The target is the preprotein translocase subunit TatB from Bacillota.

Target sequence: MVDARGCSCPEPVIMIKKALSSKESRYEMMVDSKNALENVTRFVKGEGYDVVVTEENGEYKLVITK

Starting antibody Fv, with each chain numbered sequentially: VH: QVQLVQSGAEVKKPGASVKVSCKASGYTFTSNDINWMRQAPGQGLEWMGWINPDKGTATYADKFQGRVTFTLDTSISTAYMELSRLRSDDTAVYYCAREDSKYTALDYWGQGTLVTVSS VL: DVVMTQSPLSLPVTLGQPASISCRSSQSVQYHENGYLLHWYLQKPGQSPQLLIYLVSNRASGVPDRFSGSGSGTDFTLKISRVEAEDVGVYYCMQEIGLPDTFGQGTKLEIK

Predicted starting complex, target first:
């Protein structure tokens, strides 16, 4: 689980980039802004992953799969 | 004051291994990834990989995969890079650098360690 | 690999005159709609590299305001408005979006 709540641009994208270097098939990530959600989603989709998002109280959980 | 101090120069024969140390001070060692680079004489910089000191996980550039290992001793705030099966074209200055936690830029660098590989 | 191409590779400049260094990436280094993981380092003679500019245009702590960075897409520029003797060294751009992280070949700045 990558926890990027409280982080600002570009930190969430850098964190998920580093996690993806393990080349696993599934990752989970938390962010707490729509900007972070949008940027991370764009990045991981560009890397060939699918993303499912669950929103709760202004926080977003991303499930990132290949 | 953030500082990275590397071990001294080494002379090795082809086929040997070398282990370079990088001792960090002036910040919380586990808060920042350590990157390793090298620079062959008269050449530019080449990225070798990074290690996360909090999780102990490392990523290596494909070129070095299988020959390089990054390790840590968090009790003395020290990172290590070991390069095995040395060749003459591994002659270079090896650098460690701290990665900024927000911007990933390499904000503090060690002084460099010259590794010379000659028969 | 993302190839970073610097130009010129050798830059002789008259003291007090402006200097400009180009860095081009073979692929996008974008992390955000308007943000790029592109940094500049200076290696002064006999020293290890030091961070100069991060995220295209932000000066690192202690870097004089005569240094500025700009660019977008795949084209980035480092400018020195008035070159001083202490600016001598090799300038490297670096990208961090593509794996492996890669540096440009370096631009050697010298006073003529």
């Amino acid at each position: 689980m990558v926890d990027a709540r409280g982080c600002s641009c570009p930190e969430p994208v850098i964190m998920i980039k580093k996690a993806l270097s393990s080349k696993e098939s599934r990752y989970e990530m938390m962010v707490d802004s729509k900007n972070a959600l949008e940027n991370v989603t764009r990045f991981v989709k560009g890397e060939g992953y699918d993303v499912v998002v669950t929103e709760e109280n202004g926080e977003y959980k991303l499930v990132i799969t290949k | 004051q953030v500082q990275l101090v590397q071990s001294g120069a080494e002379v090795k024969k082809p086929g040997a291994s070398v282990k370079v140390s990088c001792k960090a001070s002036g910040y919380t060692f586990t808060s920042n990834d350590i990157n390793w680079m090298r620079q062959a004489p008269g050449q530019g910089l080449e990225w070798m990989g990074w290690i996360n000191p909090d999780k102990g996980t490392a990523t290596y550039a494909d070129k070095f995969q299988g020959r390089v290992t990054f390790t840590l001793d968090t009790s003395i705030s020290t990172a290590y890079m070991e390069l095995s099966r040395l060749r003459s074209d591994d002659t270079a200055v090896y650098y460690c650098a701290r990665e900024d936690s927000k911007y990933t830029a390499l904000d503090y660098w060690g002084q460099g360690t010259l590794v010379t590989v000659s028969s | 690999d993302v190839v970073m191409t610097q130009s010129p590779l050798s830059l002789p400049v008259t003291l007090g005159q402006p200097a400009s260094i180009s860095c081009r990436s073979s692929q996008s280094v974008q992390y955000h709609e308007n943000g790029y993981l592109l940094h500049w380092y200076l290696q002064k003679p006999g020293q290890s590299p030091q961070l100069l500019i991060y995220l295209v245009s932000n000066r690192a702590s202690g870097v004089p305001d005569r240094f500025s960075g700009s660019g977008s897409g795949t084209d980035f520029t480092l400018k020195i408005s008035r070159v001083e003797a202490e600016d001598v060294g090799v300038y490297y751009c670096m990208q961090e979006i593509g794996l492996p992280d890669t540096f440009g070949q370096g631009t050697k700045l010298e006073i003529k």

All structures and outcomes here come from computation, and none was measured in an experiment.

What happens with light H32Y + L99T? The modelled interaction is about the same, so the start remains the working design. In CDR-L1, tyrosine keeps histidine's contact with target N39, but both it and light Y31 lose target C9. In CDR-L3, the shorter threonine gives up leucine's packing against target S21 and only grazes K17.

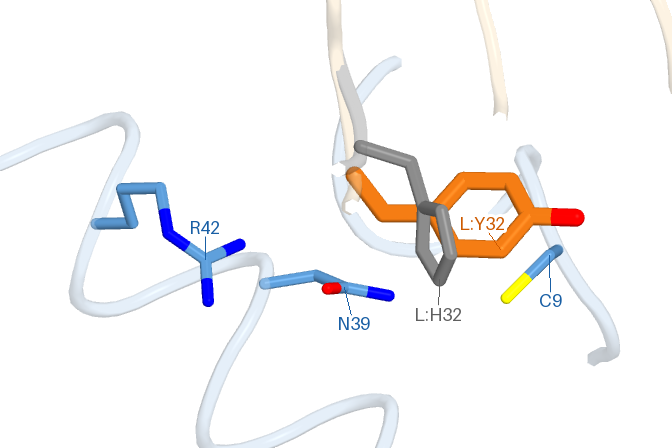
Light H32Y is shown with the old side chain gray, the new one orange, and target C9, N39 and R42 blue. These views use one predicted model apiece and draw its polar contacts as dashes; the description keeps to bonds found in a majority of the models.

How does light I97K + D101F fare? This candidate is a poorer predicted binder and is dropped. Light I97 rested against target F43, and light D101 formed a salt bridge with target K17. The new complex cannot be modelled reliably, though putting a charge beside a phenyl ring and removing one beside a lysine could both hurt.

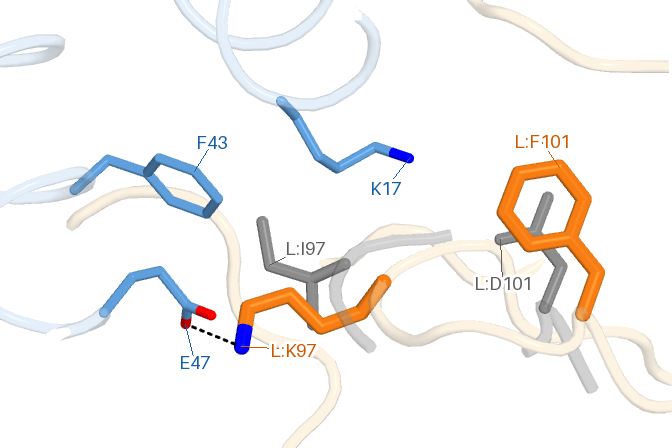
Light I97K + D101F is shown with target K17, F43 and E47.

What about light H32G? The modelled interaction gets stronger, and this becomes the working design. Histidine lay against target C9 and N39, whereas glycine only brushes N39 and R42. Heavy W50 gains contact with target K17, so removing the side chain may let the antibody settle more comfortably.

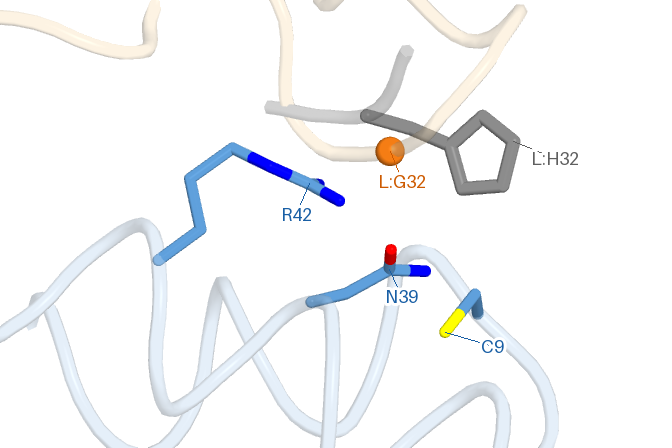
Light H32G appears beside target C9, N39 and R42.

What does light Y31A do next door? It weakens the modelled interaction and is not kept. The tyrosine covered target C9, P10 and V13, a largely nonpolar patch of which alanine reaches only V13. Heavy T59 also loses its hydrogen bond to target S21, although heavy W50 gains contact there.

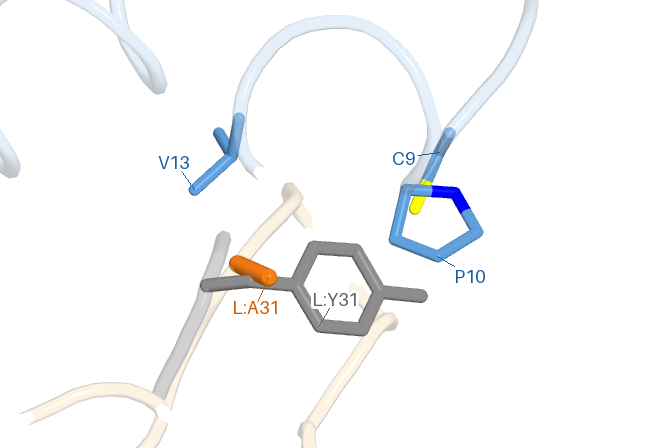
Light Y31A is shown with target C9, P10 and V13.

How does light G32L compare? Predicted binding is weaker, so glycine stays. Leucine presses against target C9 and N39, and nearby contacts shift: light Y31 trades target C9 for I14, light L37 trades target P10 for K17, and heavy W50 loses K17. Bulk here seems to disturb the surrounding fit.

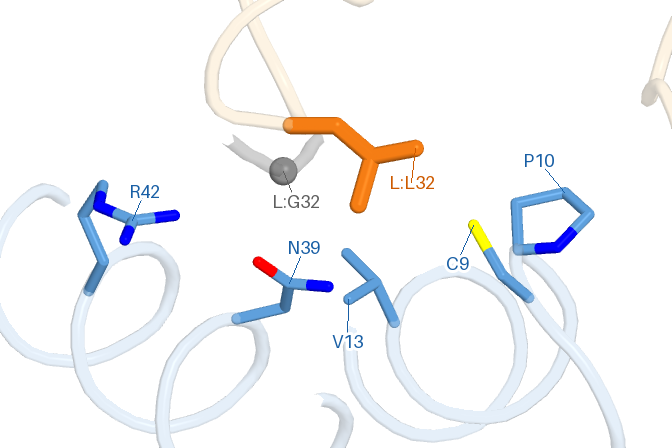
Light G32L sits among target C9, P10, V13, N39 and R42.

What follows from light D101E? The modelled interaction holds steady, and aspartate is retained. Either acid forms the salt bridge to target K17, so the extra length appears tolerated, though light Y31 loses target C9.

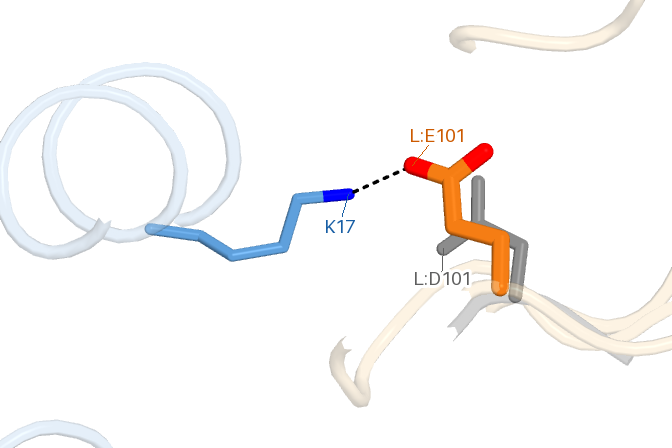
Light D101E is drawn with target K17.

What about heavy T104I, in CDR-H3? Predicted binding hardly moves, leaving the working design as it is. Threonine and isoleucine both lie against target I14, and the more hydrophobic side chain finds no new partner.

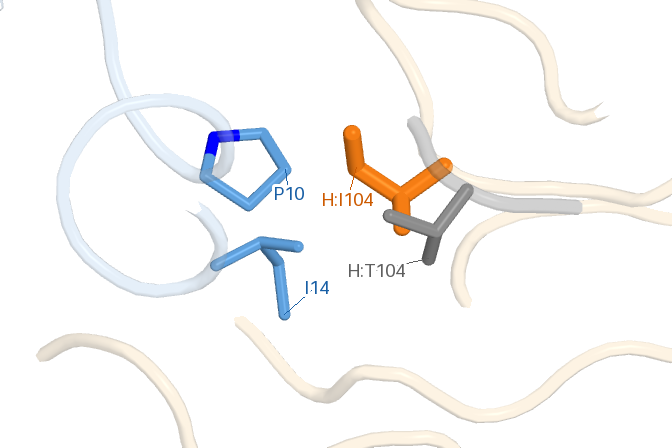
Heavy T104I appears with target P10 and I14.

How does light E96V + G98H turn out? It is a better predicted binder, and both CDR-L3 substitutions are carried forward. Light position 96 hydrogen-bonds to target K17 through its backbone, so valine preserves that bond. Where glycine had no lasting contact, histidine hydrogen-bonds to target E47, and heavy K102 also comes to rest on target E11. The new bond may help, but neither substitution is tested alone.

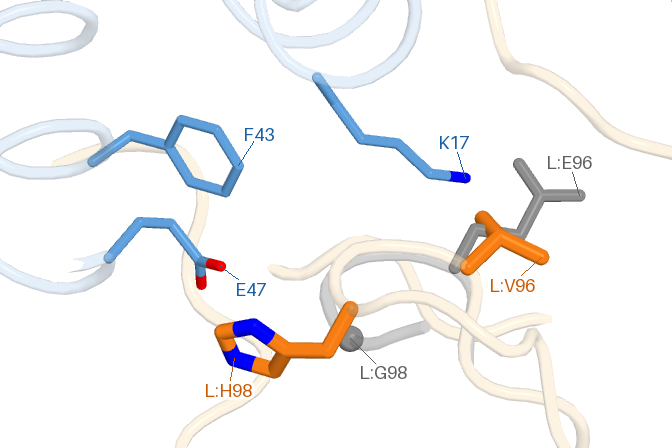
Light E96V + G98H is shown with target K17, F43 and E47.

What is the effect of light I97L? The modelled interaction strengthens, and leucine joins the working design. Both isomers sit against target F43, so the contacts alone do not explain the gain. Branching farther from the backbone may suit the ring better.

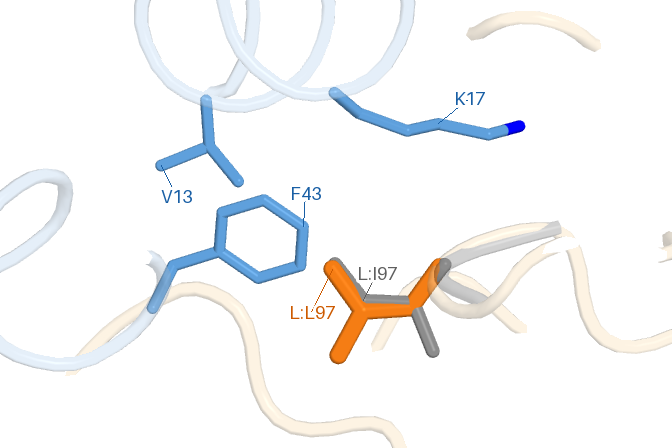
Light I97L is drawn beside target V13, K17 and F43.

What happens with heavy D33I + light Y31R? The candidate is a far poorer predicted binder and is discarded. Heavy D33, in CDR-H1, formed a salt bridge with target K18, while light Y31 covered target C9, P10 and V13. No dependable structure emerges, but isoleucine cannot pair with lysine, and arginine brings charge to a nonpolar patch. Either could contribute.

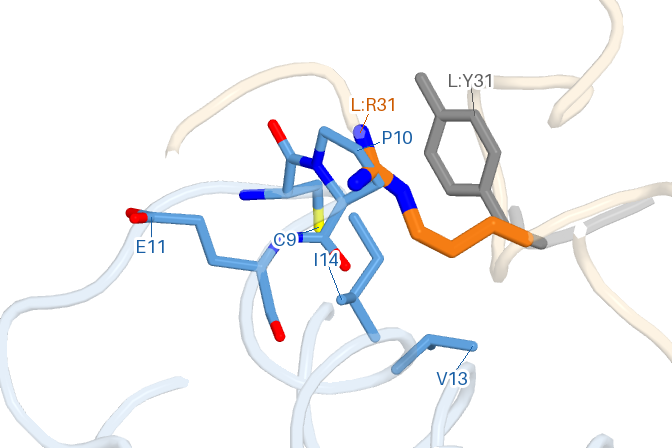
Light Y31R is laid onto the earlier design's pose, with target C9, P10, E11, V13 and I14.

How does heavy K102R + T104L compare? Predicted binding is about equal, and neither is adopted. Lysine only skims target P10, E11 and I14 in this comparison, whereas arginine settles against E11. Leucine keeps threonine's contact with target I14 and adds K17. Extra contacts evidently need not improve a prediction.

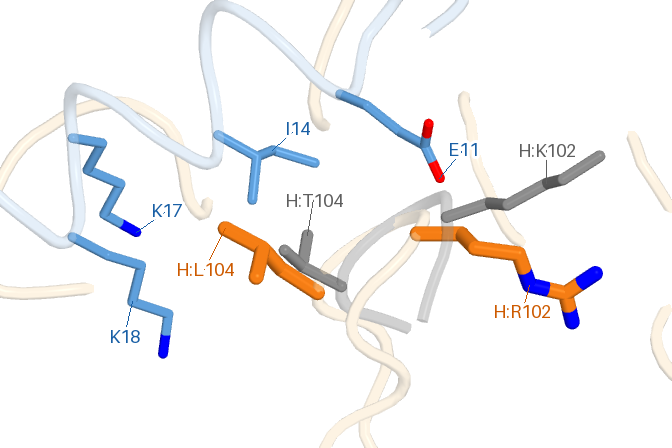
Heavy K102R + T104L appears with target E11, I14, K17 and K18.

And heavy T104V? The modelled interaction is essentially unchanged, so threonine stays. Valine has a similar shape and meets the same target I14, suggesting that threonine's hydroxyl matters little.

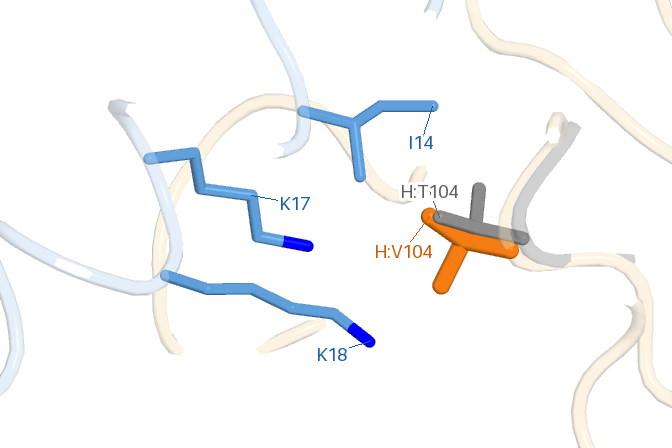
Heavy T104V is shown with target I14, K17 and K18.

What does heavy Y103T + T104L do? It makes a better predicted binder and becomes the working design. Tyrosine leaned on target P10, while the smaller threonine just grazes I14. Leucine again extends the packing from target I14 to K17. Since leucine brought no gain alongside heavy K102R, the benefit may come from shrinking heavy position 103 or from the combination.

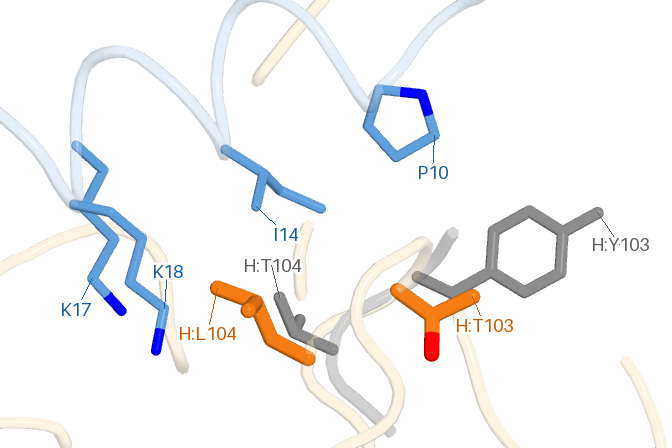
Heavy Y103T + T104L is drawn with target P10, I14, K17 and K18.

How does light Y31M fare? The modelled interaction gets much weaker, and tyrosine is kept. Methionine still reaches target C9, P10 and V13, but light L37 and L55 lose P10, and heavy K102 loses target E11. The rigid ring may support the neighbouring contacts in a way that a flexible chain cannot.

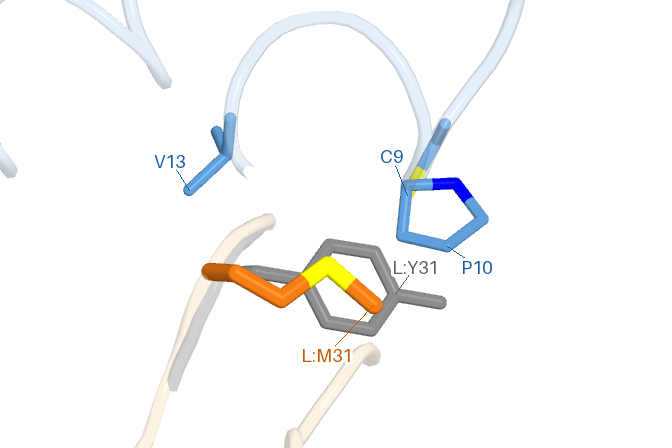
Light Y31M appears beside target C9, P10 and V13.

What about light G32Y + L55Y? Predicted binding falls sharply, and both are set aside. Light Y32 meets target C9, where glycine only brushed N39 and R42. In CDR-L2, tyrosine keeps leucine's contact with target P10. Light L37, however, loses target P10 and I14, and heavy K102 loses target E11. One or both rings may crowd the interface.

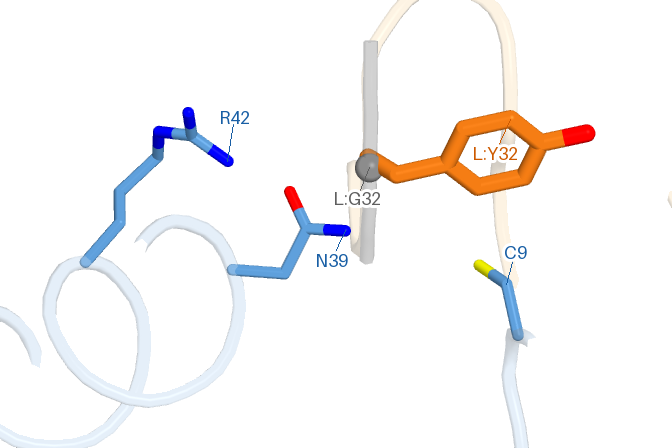
Light G32Y is shown with target C9, N39 and R42.

What does light D101E do in the current working design? The modelled interaction stays level, and the substitution is not taken up. Glutamate simply takes over aspartate's salt bridge to target K17.

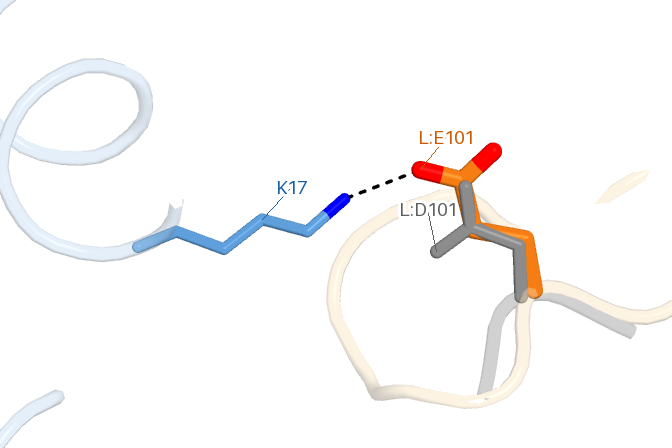
Light D101E appears beside target K17.

How does heavy L104F + light E33S turn out? It is a poorer predicted binder, so the working design stands. Leucine touched target I14 and K17, whereas phenylalanine lies over P10, E11 and I14. Heavy K102 loses target E11 and light L55 loses target P10, perhaps displaced by the ring. Light position 33 only skims target N39 either way, though its lost charge could also matter.

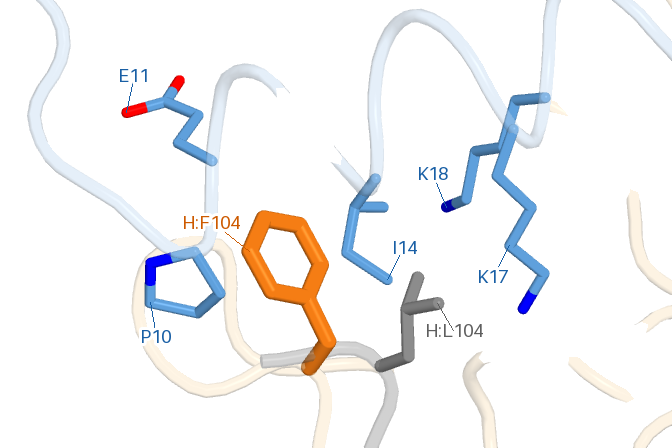
Heavy L104F is drawn with target P10, E11, I14, K17 and K18.

What comes of light L97Y + D101T? Predicted binding is about the same, and the pair is not kept. Tyrosine replaces leucine against target F43, while threonine gives up the salt bridge to target K17 and finds no regular partner. Heavy W50 and L104 also lose K17, and light H98 loses its bond to target E47. The contacts do not explain why this costs so little.

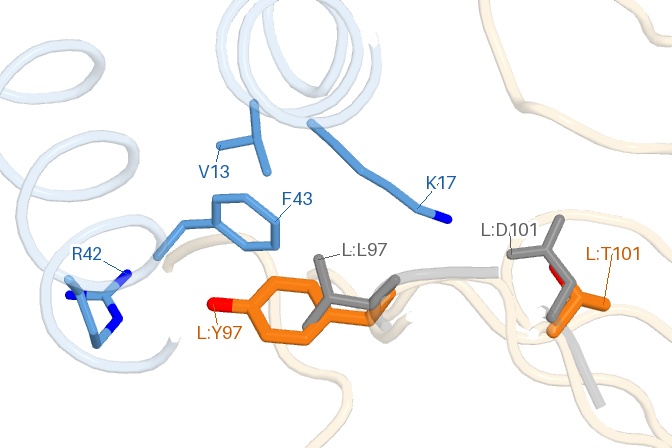
Light L97Y + D101T is shown with target V13, K17, R42 and F43.

The best design overall carries heavy Y103T + T104L and light H32G + E96V + I97L + G98H. It is a far better predicted binder than the start, and its interface is modelled with confidence.

Its sequence is: VH: QVQLVQSGAEVKKPGASVKVSCKASGYTFTSNDINWMRQAPGQGLEWMGWINPDKGTATYADKFQGRVTFTLDTSISTAYMELSRLRSDDTAVYYCAREDSKTLALDYWGQGTLVTVSS VL: DVVMTQSPLSLPVTLGQPASISCRSSQSVQYGENGYLLHWYLQKPGQSPQLLIYLVSNRASGVPDRFSGSGSGTDFTLKISRVEAEDVGVYYCMQVLHLPDTFGQGTKLEIK

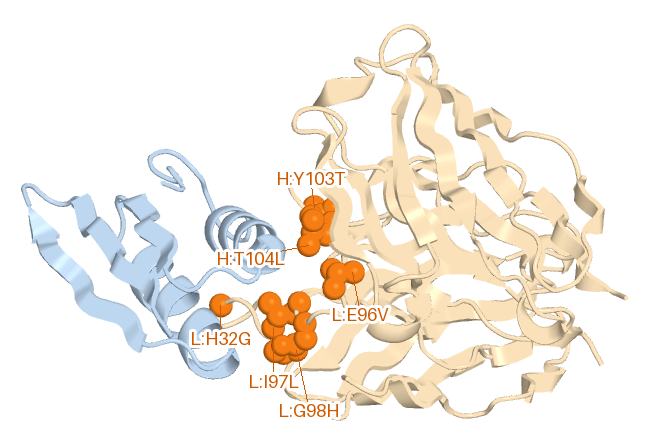
The whole final complex shows the target in pale blue, the binder in pale orange, and the side chains that differ from the start as orange spheres.

Against this target, the predictions favor nonpolar packing bordered by polar partners. Tyrosine at light 31 covers target C9, P10 and V13, with light L37 and L55 nearby and glycine preferred at light 32. Leucine at light 97 suits target F43. Leucine at heavy 104 spans target I14 and K17 and is favored together with threonine at heavy 103, while histidine at light 98 reaches target E47 and is favored together with valine at light 96.

The best model also pairs the target's lysines with acids: K18 with heavy D33 and E99, K23 with heavy D62, and K17 with light D101. That last position accepts glutamate, and even threonine alongside light L97Y, so its salt bridge may be dispensable. The predictions argue against replacing light Y31 or adding bulk at light 32. Less certainly, because these substitutions came in pairs, they discourage removing the acid at heavy 33, placing a charge at light 97, and putting aromatic rings at heavy 104, light 55 or light 101.